Substitutions in a minibinder against a Roadblock/LAMTOR2 domain

The target is a Roadblock/LAMTOR2 domain-containing protein from Acidobacteriota.

Target sequence: MSFTDTLTDIANRIEGCAAVVILGIDGIPIERHVHDSETSIDIETVATEFTSLVRRSMRTASDTELGDMREMIFATDSMSFLLRPITSEYFLLLALNRGGNVGRARFELRKAQLAMETEFAI

Starting binder sequence: SDKERIRRIIRILKERAKTSKDKAYDVAIKILEKALKSKDGRFDYMEMPQDGYVNLLYEAKDELASVQIDKNGKVYVYGPEDDDLQ

This is the structural model for those sequences.
């Protein structure tokens, strides 16, 4: 099953999902699925900005010996963004519209992380 | 603590189960009780009070499950086979 098919299936299972992206920590998308064609979000810009945040957050966790970063949720009035590392070099980003199902999104991202870890292992 | 919050949620769900036909309450209670007692499992508990939302993600070696309570008090249970356990 392709990454495109996998991301599409994830998005289909989550009410309110606008997009799901696999990103390298350099900010370059490995695979991108825009699920809500009417979204006004600029996924490319969002991916770039959150990649910088994820990189810094991973460094902070390592430098303070808090253990590995597990997930990050960034909620605004209009959208929520859920981020979950796959490996030290790749992470999942999910954009969720207002009223979307955050709990389902958290579950689906953890499930996807577990399924993808071996594919992205270096 | 998150364990005390989970115990509170279990009490609430047990009360609601007395008047509801939704089997999701029984399933959710089982998962939450397992999370409290598991020695080899991990759980991530989250509340978003401004949204009226509670979610627990529970994992062990061979199990991934989630219990969600939305702002209307509806309970959702998610399992590893892409099926809602409701």
């Amino acid at each position: 099953m392709s990454f495109t098919d996998t991301l599409t299936d994830i998005a289909n299972r989550i009410e309110g999902c606008a997009a799901v992206v696999i990103l390298g920590i350099d900010g370059i998308p490995i695979e991108r699925h825009v699920h809500d064609s009417e979204t006004s979000i600029d996924i490319e810009t969002v991916a770039t900005e959150f990649t910088s945040l994820v990189r810094r957050s991973m460094r902070t966790a390592s430098d303070t010996e808090l253990g590995d970063m597990r997930e990050m949720i960034f909620a605004t009035d209009s959208m929520s963004f859920l981020l979950r590392p796959i490996t030290s070099e790749y992470f999942l980003l999910l954009a969720l519209n207002r009223g979307g199902n955050v709990g389902r999104a958290r579950f689906e991202l953890r499930k996807a992380q577990l399924a993808m870890e071996t594919e992205f292992a270096i | 603590s998150d364990k005390e919050r989970i115990r509170r949620i279990i009490r609430i769900l047990k009360e609601r189960a007395k008047t509801s036909k939704d089997k999701a309450y029984d399933v959710a209670i089982k998962i939450l009780e397992k999370a409290l007692k598991s020695k080899d499992g991990r759980f991530d508990y989250m509340e978003m009070p401004q949204d009226g939302y509670v979610n627990l993600l529970y994992e062990a070696k061979d199990e991934l499950a989630s219990v969600q309570i939305d702002k209307n008090g509806k309970v959702y249970v998610y399992g590893p086979e892409d099926d809602d356990l409701q």

Nothing here is measured: every structure and every outcome is a computed prediction.

The first mutant combines A65→V and Q68→L in the binder's third strand. A65 grazes the target's F107, and Q68 hydrogen-bonds to the target's N101. The mutant's predicted affinity is lower than that of the starting design, which remains the current lead. No reliable bound structure emerges, but leucine cannot make glutamine's side-chain hydrogen bond, which may contribute.

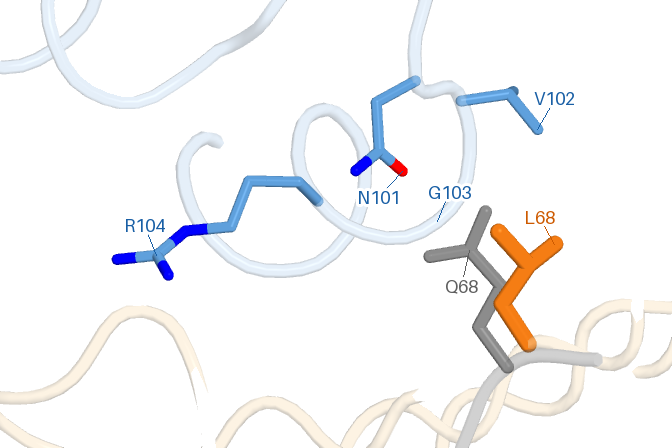
Q68→L near the target's N101 and G103, with the old side chain gray, the new one orange and target residues blue. Throughout, dashed lines are the polar contacts of just the one model drawn; the discussion ignores those that don't recur across predictions.

Next come R42→Y and D84→W. The binder's R42, in strand 1, lies against the target's like-charged R70, while its loop residue D84 forms a salt bridge with the target's R104. Predicted binding worsens. The placement is uncertain; giving up a salt bridge may outweigh any relief from repulsion.

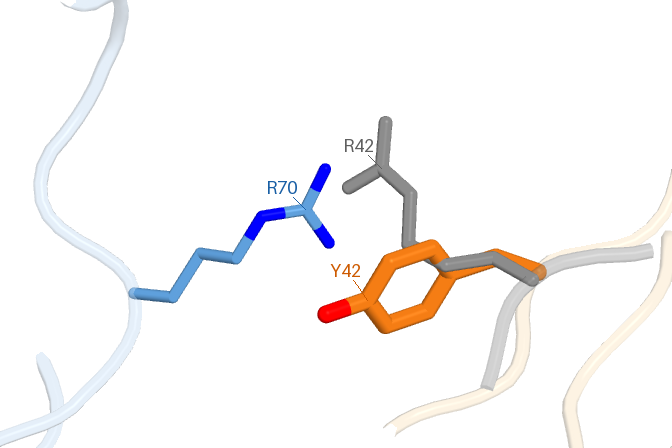
R42→Y beside the target's R70.

M48→S and L57→I alter strands 1 and 2. M48 brushes the target's I73, and L57 rests on its helical residues F107 and R110. With these substitutions, affinity will probably stay about level, and the lead is unchanged. S48 has no lasting contact and I57 shifts to the target's R106. The binder's D51 and L64 pick up the target's V102 and L114, while its Y53 loses V102 and G103, so gains and losses plausibly cancel.

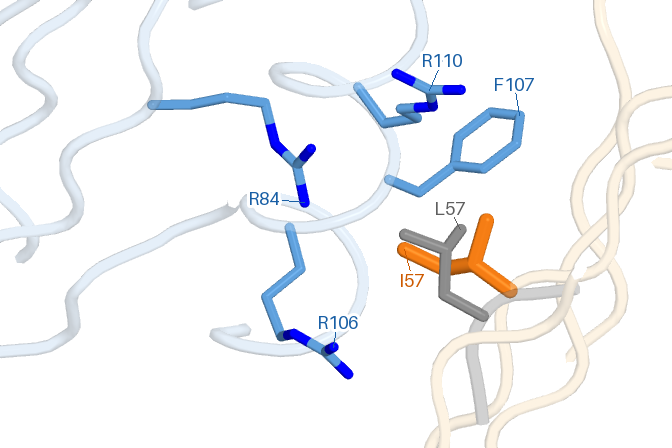
L57→I among the target's R106, F107 and R110.

Now consider D44→A, Y53→F, A65→T and D84→E. D44 and D84 pair with the target's R70 and R104, A65 skims F107, and Y53 covers V102 and G103, hydrogen-bonding to the latter's backbone. The modelled complex is less stable, with no dependable geometry. Removing the charge at 44 and the hydroxyl at 53 could both matter.

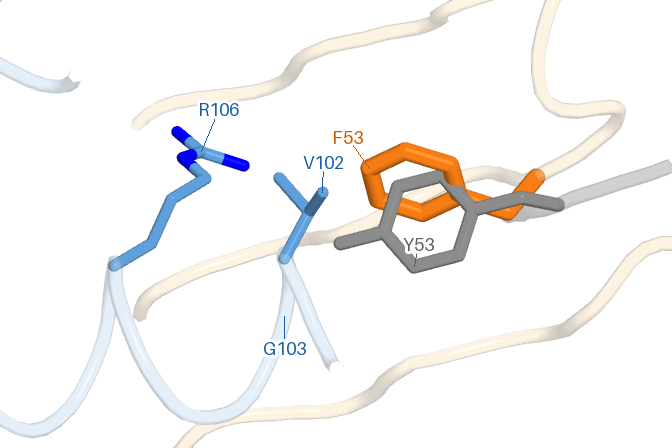
Y53→F near the target's V102, G103 and R106.

Another mutant carries Y53→L, L57→W and P80→Q. Y53 sits on the target's V102 and G103, L57 on F107 and R110, and the loop residue P80 only just reaches F107 and K111. Predicted affinity falls sharply, and the binder finds no clear position. Tryptophan may be too bulky where isoleucine was accommodated.

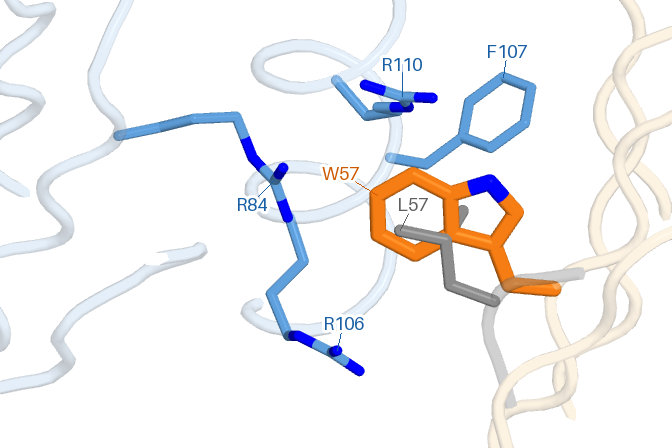
L57→W facing the target's R106, F107 and R110.

R42→L, L64→M and Q68→G follow. R42 meets the target's R70, Q68 bonds to N101, and L64, in strand 3, nestles among F107, R110 and K111. In the prediction, the binder appears to hold the target much less tightly. Without a trustworthy complex the cause is open, though glycine removes a hydrogen bond and flexible methionine may fit less snugly than leucine.

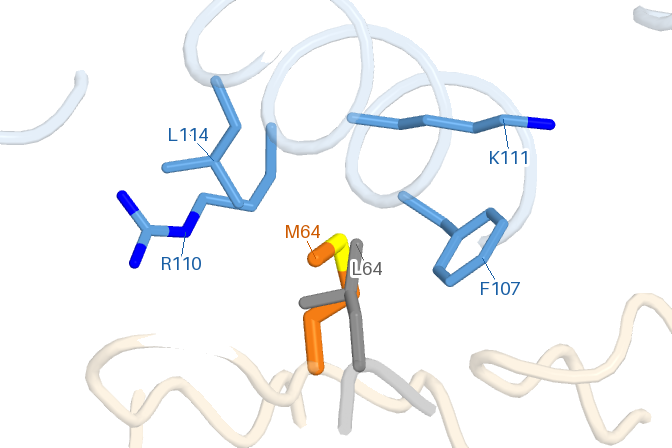
L64→M among the target's F107, R110 and K111.

The next set is M46→Y, S66→G, Q68→H and D82→E. M46 contacts the target's I73 and R106, S66 touches F107, and Q68 bonds to N101. The loop residue D82 pairs with K111 but lies near the like-charged E108. Computed affinity is about the same as the lead's, and the set is not kept. Y46 retains methionine's partners, G66 nearly loses F107, H68 rests on G103, and E82 pairs with R104. The interface seems to trade contacts without net gain.

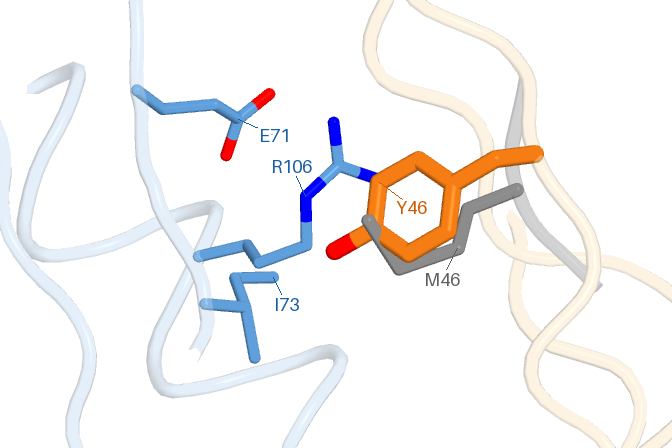
M46→Y beside the target's E71, I73 and R106.

Take D44→T with G79→N. D44 forms a salt bridge with the target's R70, close to E71, and the loop residue G79 lightly touches F107. Binding is predicted to weaken, and no arrangement is well defined. Like alanine earlier, threonine removes the charge at 44, a plausible shared cause.

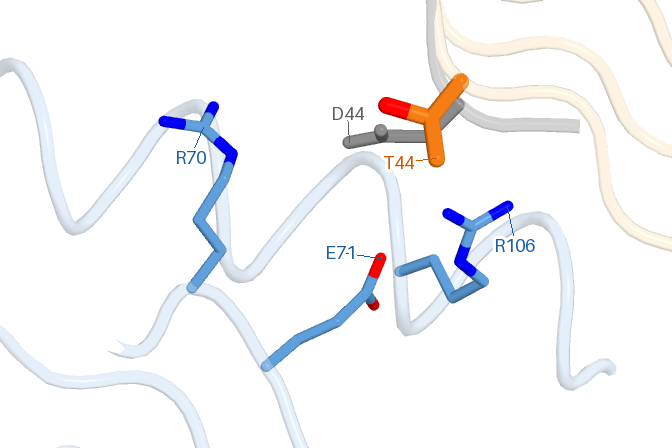
D44→T near the target's R70, E71 and R106.

R42→Y returns, now with E59→Y. R42 adjoins the target's R70, and E59, in strand 2, makes a salt bridge with R110. Affinity is expected to decrease. The docking is unresolved, but tyrosine cannot supply the negative charge that R110 probably favors.

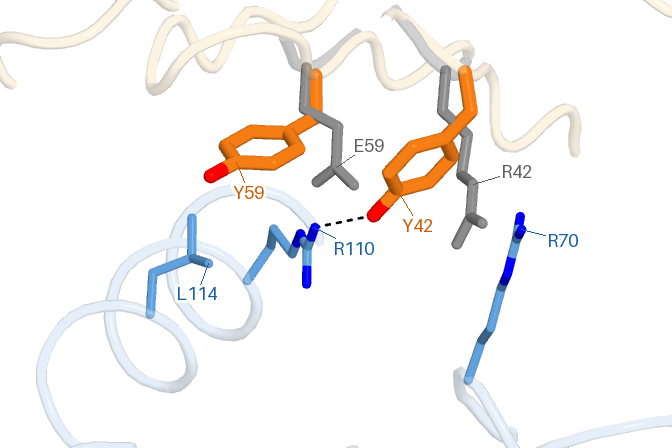
R42→Y and E59→Y with the target's R70, R110 and L114.

R42→D is then paired with D84→E. The old residues contact the target's R70 and R104, respectively. The complex is computed to be far less stable and has no settled structure. An acid facing R70 looks attractive on paper, and glutamate preserves the charge at 84, so simple charge matching does not explain this result.

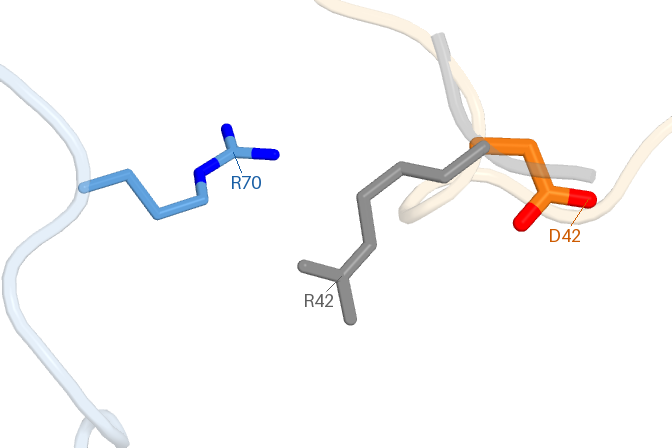
R42→D beside the target's R70.

The following mutant has N55→T, L57→Y and D84→E. N55, in strand 2, touches the target's G103 and hydrogen-bonds to R106; L57 lies on F107 and R110; D84 pairs with R104. Predicted affinity drops steeply, leaving the binding mode uncertain. A large ring at 57 may again crowd the helix, although D84→E also recurs in weakened mutants.

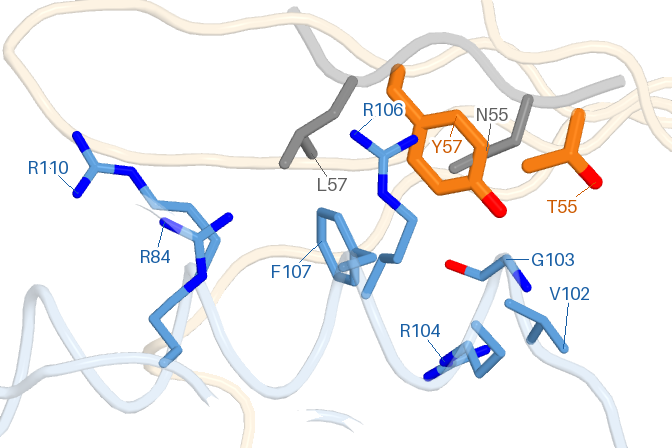
L57→Y and N55→T, laid onto the earlier design's pose, near the target's G103, R106, F107 and R110.

Q68→H and D82→E reappear, this time with Y78→F in strand 4. Q68 and Y78 both hydrogen-bond to the target's N101, Y78 also leans on R104 and F107, and D82 sits by K111 and E108. The modelled binder appears to grip more tightly, and this mutant becomes the current lead. H68 and F78 both rest on G103, F78 keeps R104 and F107, and E82 pairs with R104. The backbone of the binder's D44 also bonds to the target's R106. Glycine's lack of a side chain lets rings approach closely, which may repay the lost N101 bonds. Since H68 and E82 appeared in a neutral mutant, F78 is the likeliest contributor, though it is not isolated.

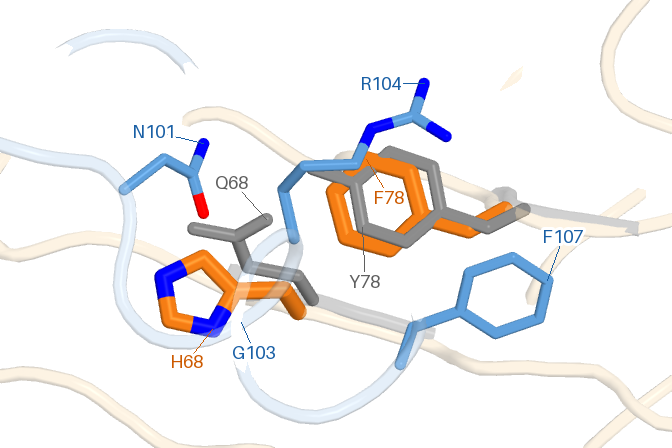
Y78→F and Q68→H around the target's N101, G103, R104 and F107.

Onto this lead go F43→I, D44→E, N55→S and S66→G. F43 has no regular target contact, D44 engages the target's R70 and R106, N55 bonds to R106, and S66 touches F107. Predicted affinity is higher, and all four are carried forward. E44 pairs with the target's R84 instead of R70, while S55 lies against R106 and bonds to it through both backbone and side chain. I43 and G66 only graze R70 and F107, and the binder's H68 gains a hydrogen bond to G103's backbone. A longer acid and smaller side chains may let the sheet settle closer.

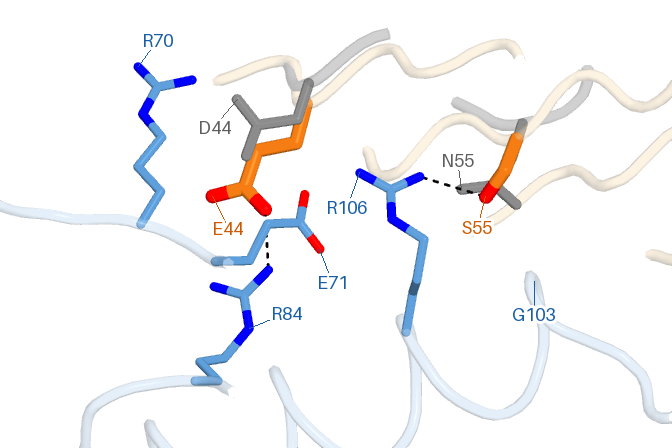
D44→E and N55→S near the target's R70, R84 and R106.

Next are R42→Q, Y53→R and L56→A. R42 lies against the target's R70 and near R110, Y53 covers V102, and L56 skims R106. Computed binding worsens greatly. Q42 hydrogen-bonds to R70, R53 trades V102 for the backbone of G100, and A56 still skims R106. Lost nonpolar contact at 53, or lost support within the binder at 56, may outweigh the new bonds.

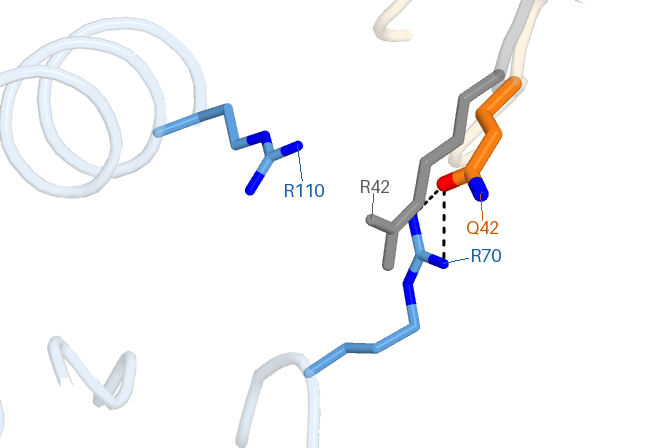
R42→Q with the target's R70 and R110.

L56→F comes with the reversion F78→Y. L56 has marginal contact with the target's R106, and F78 spans G103, R104 and F107. Affinity is expected to fall a long way. F56 remains marginal, and Y78 bonds to N101 and the backbone of R104, but the binder's H68 loses its bond to G103. The hydroxyl may disturb the neighboring histidine, or the larger residue at 56 may strain the fold.

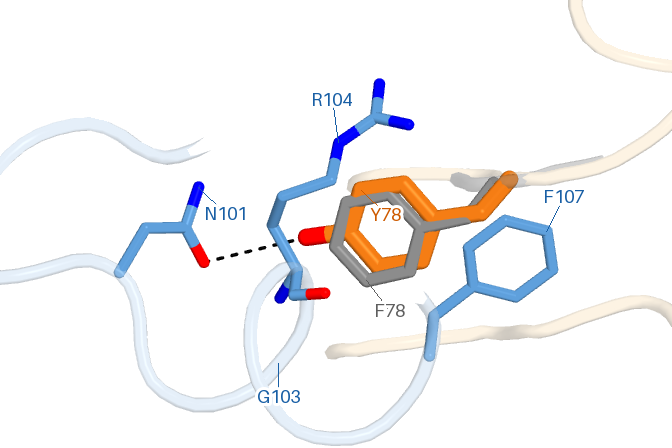
F78→Y among the target's N101, G103, R104 and F107.

Now come E44→D, L57→V, E59→Y and Y76→K. E44 and E59 pair with the target's R84 and R110, L57 spans R106, F107 and R110, and Y76, in strand 4, brushes N101. The predicted complex is much less stable. D44 pairs with both R70 and R84, V57 keeps leucine's partners, K76 remains peripheral, and Y59 lies on R110 and L114. Losing the R110 salt bridge is a plausible cost, as is valine's smaller surface.

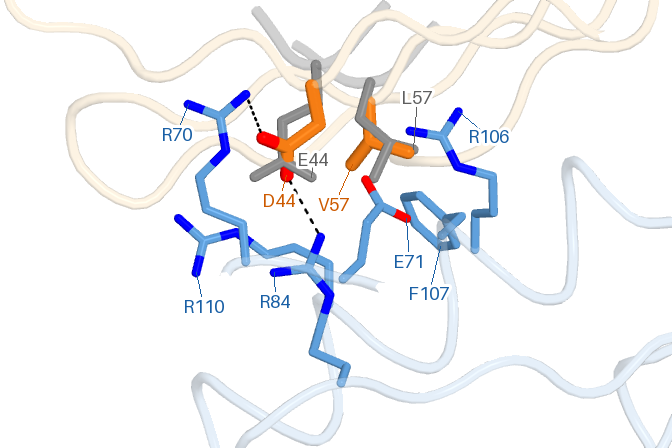
E44→D and L57→V with the target's R70, R84, R106, F107 and R110.

E44→Q and E59→R replace the binder's partners for the target's R84 and R110. Modelled affinity decreases greatly, and no credible complex forms. Neutralizing one acid and reversing the other probably leaves this arginine-rich surface repelling the binder.

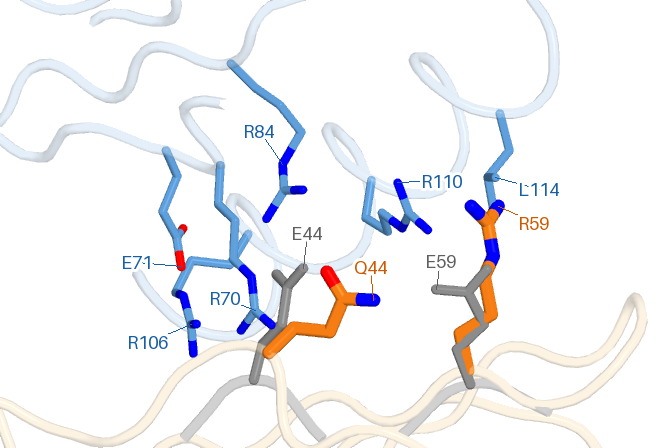
E44→Q and E59→R, laid onto the earlier design's pose, near the target's R70, R84 and R110.

K37→E alters the binder's second helix, and Y45→L its first strand. K37 makes no lasting contact with the target, and Y45 just grazes R106. The binder is predicted to hold on more tightly, and this mutant becomes the lead. Neither new residue has a steady target partner, so direct contacts do not explain the gain; a more negative charge or better internal packing might.

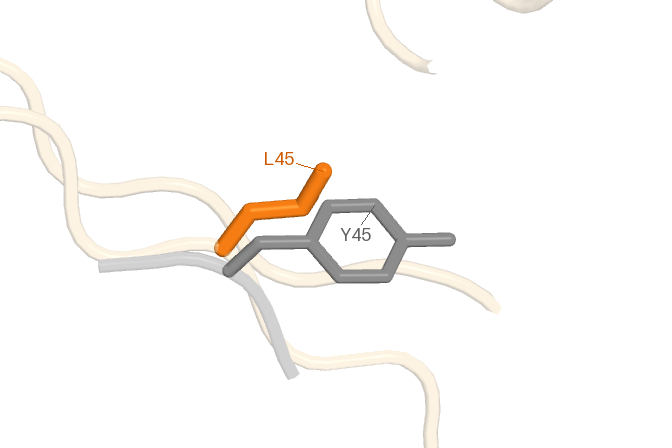
Y45→L, with no target residue close enough to be drawn.

This last mutant is the best design overall, predicted to bind far better than the start, with a confidently modelled interface. It carries K37→E, F43→I, D44→E, Y45→L, N55→S, S66→G, Q68→H, Y78→F and D82→E.

Final binder sequence: SDKERIRRIIRILKERAKTSKDKAYDVAIKILEKALESKDGRIELMEMPQDGYVSLLYEAKDELAGVHIDKNGKVYVFGPEEDDLQ

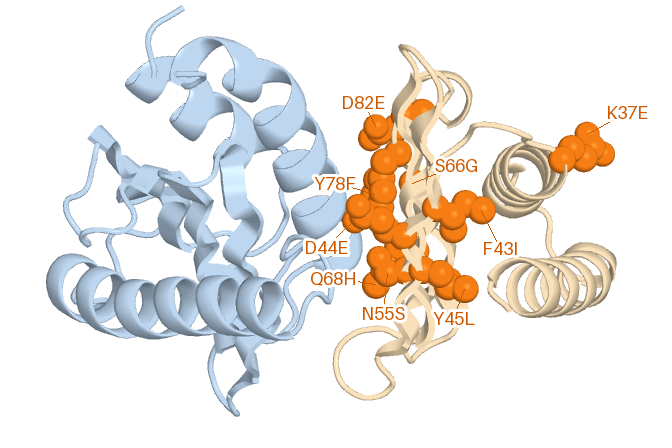
The final complex, with the target pale blue, the binder pale orange and side chains that differ from the start as orange spheres.

The predictions favor a binder sheet that covers the target's helix around F107 and meets the surrounding arginines with acids. Binder positions 57 and 64 suit medium aliphatic side chains, here leucines, against F107 and R110. Phenylalanine at 78 and histidine at 68 lie over G103, and a small serine at 55 bonds to R106. Methionines at 46 and 48 cover I73 and V102. Glutamates at 44, 59 and 82 pair with R70 and R84, with R110, and with R104, respectively.

The predictions disfavor removing the charge at 44 or 59, placing large rings at 57, and altering 56. Every mutant replacing R42 also fares worse, despite its positively charged target neighbors. Because substitutions always come in groups, these preferences remain inferences about individual positions.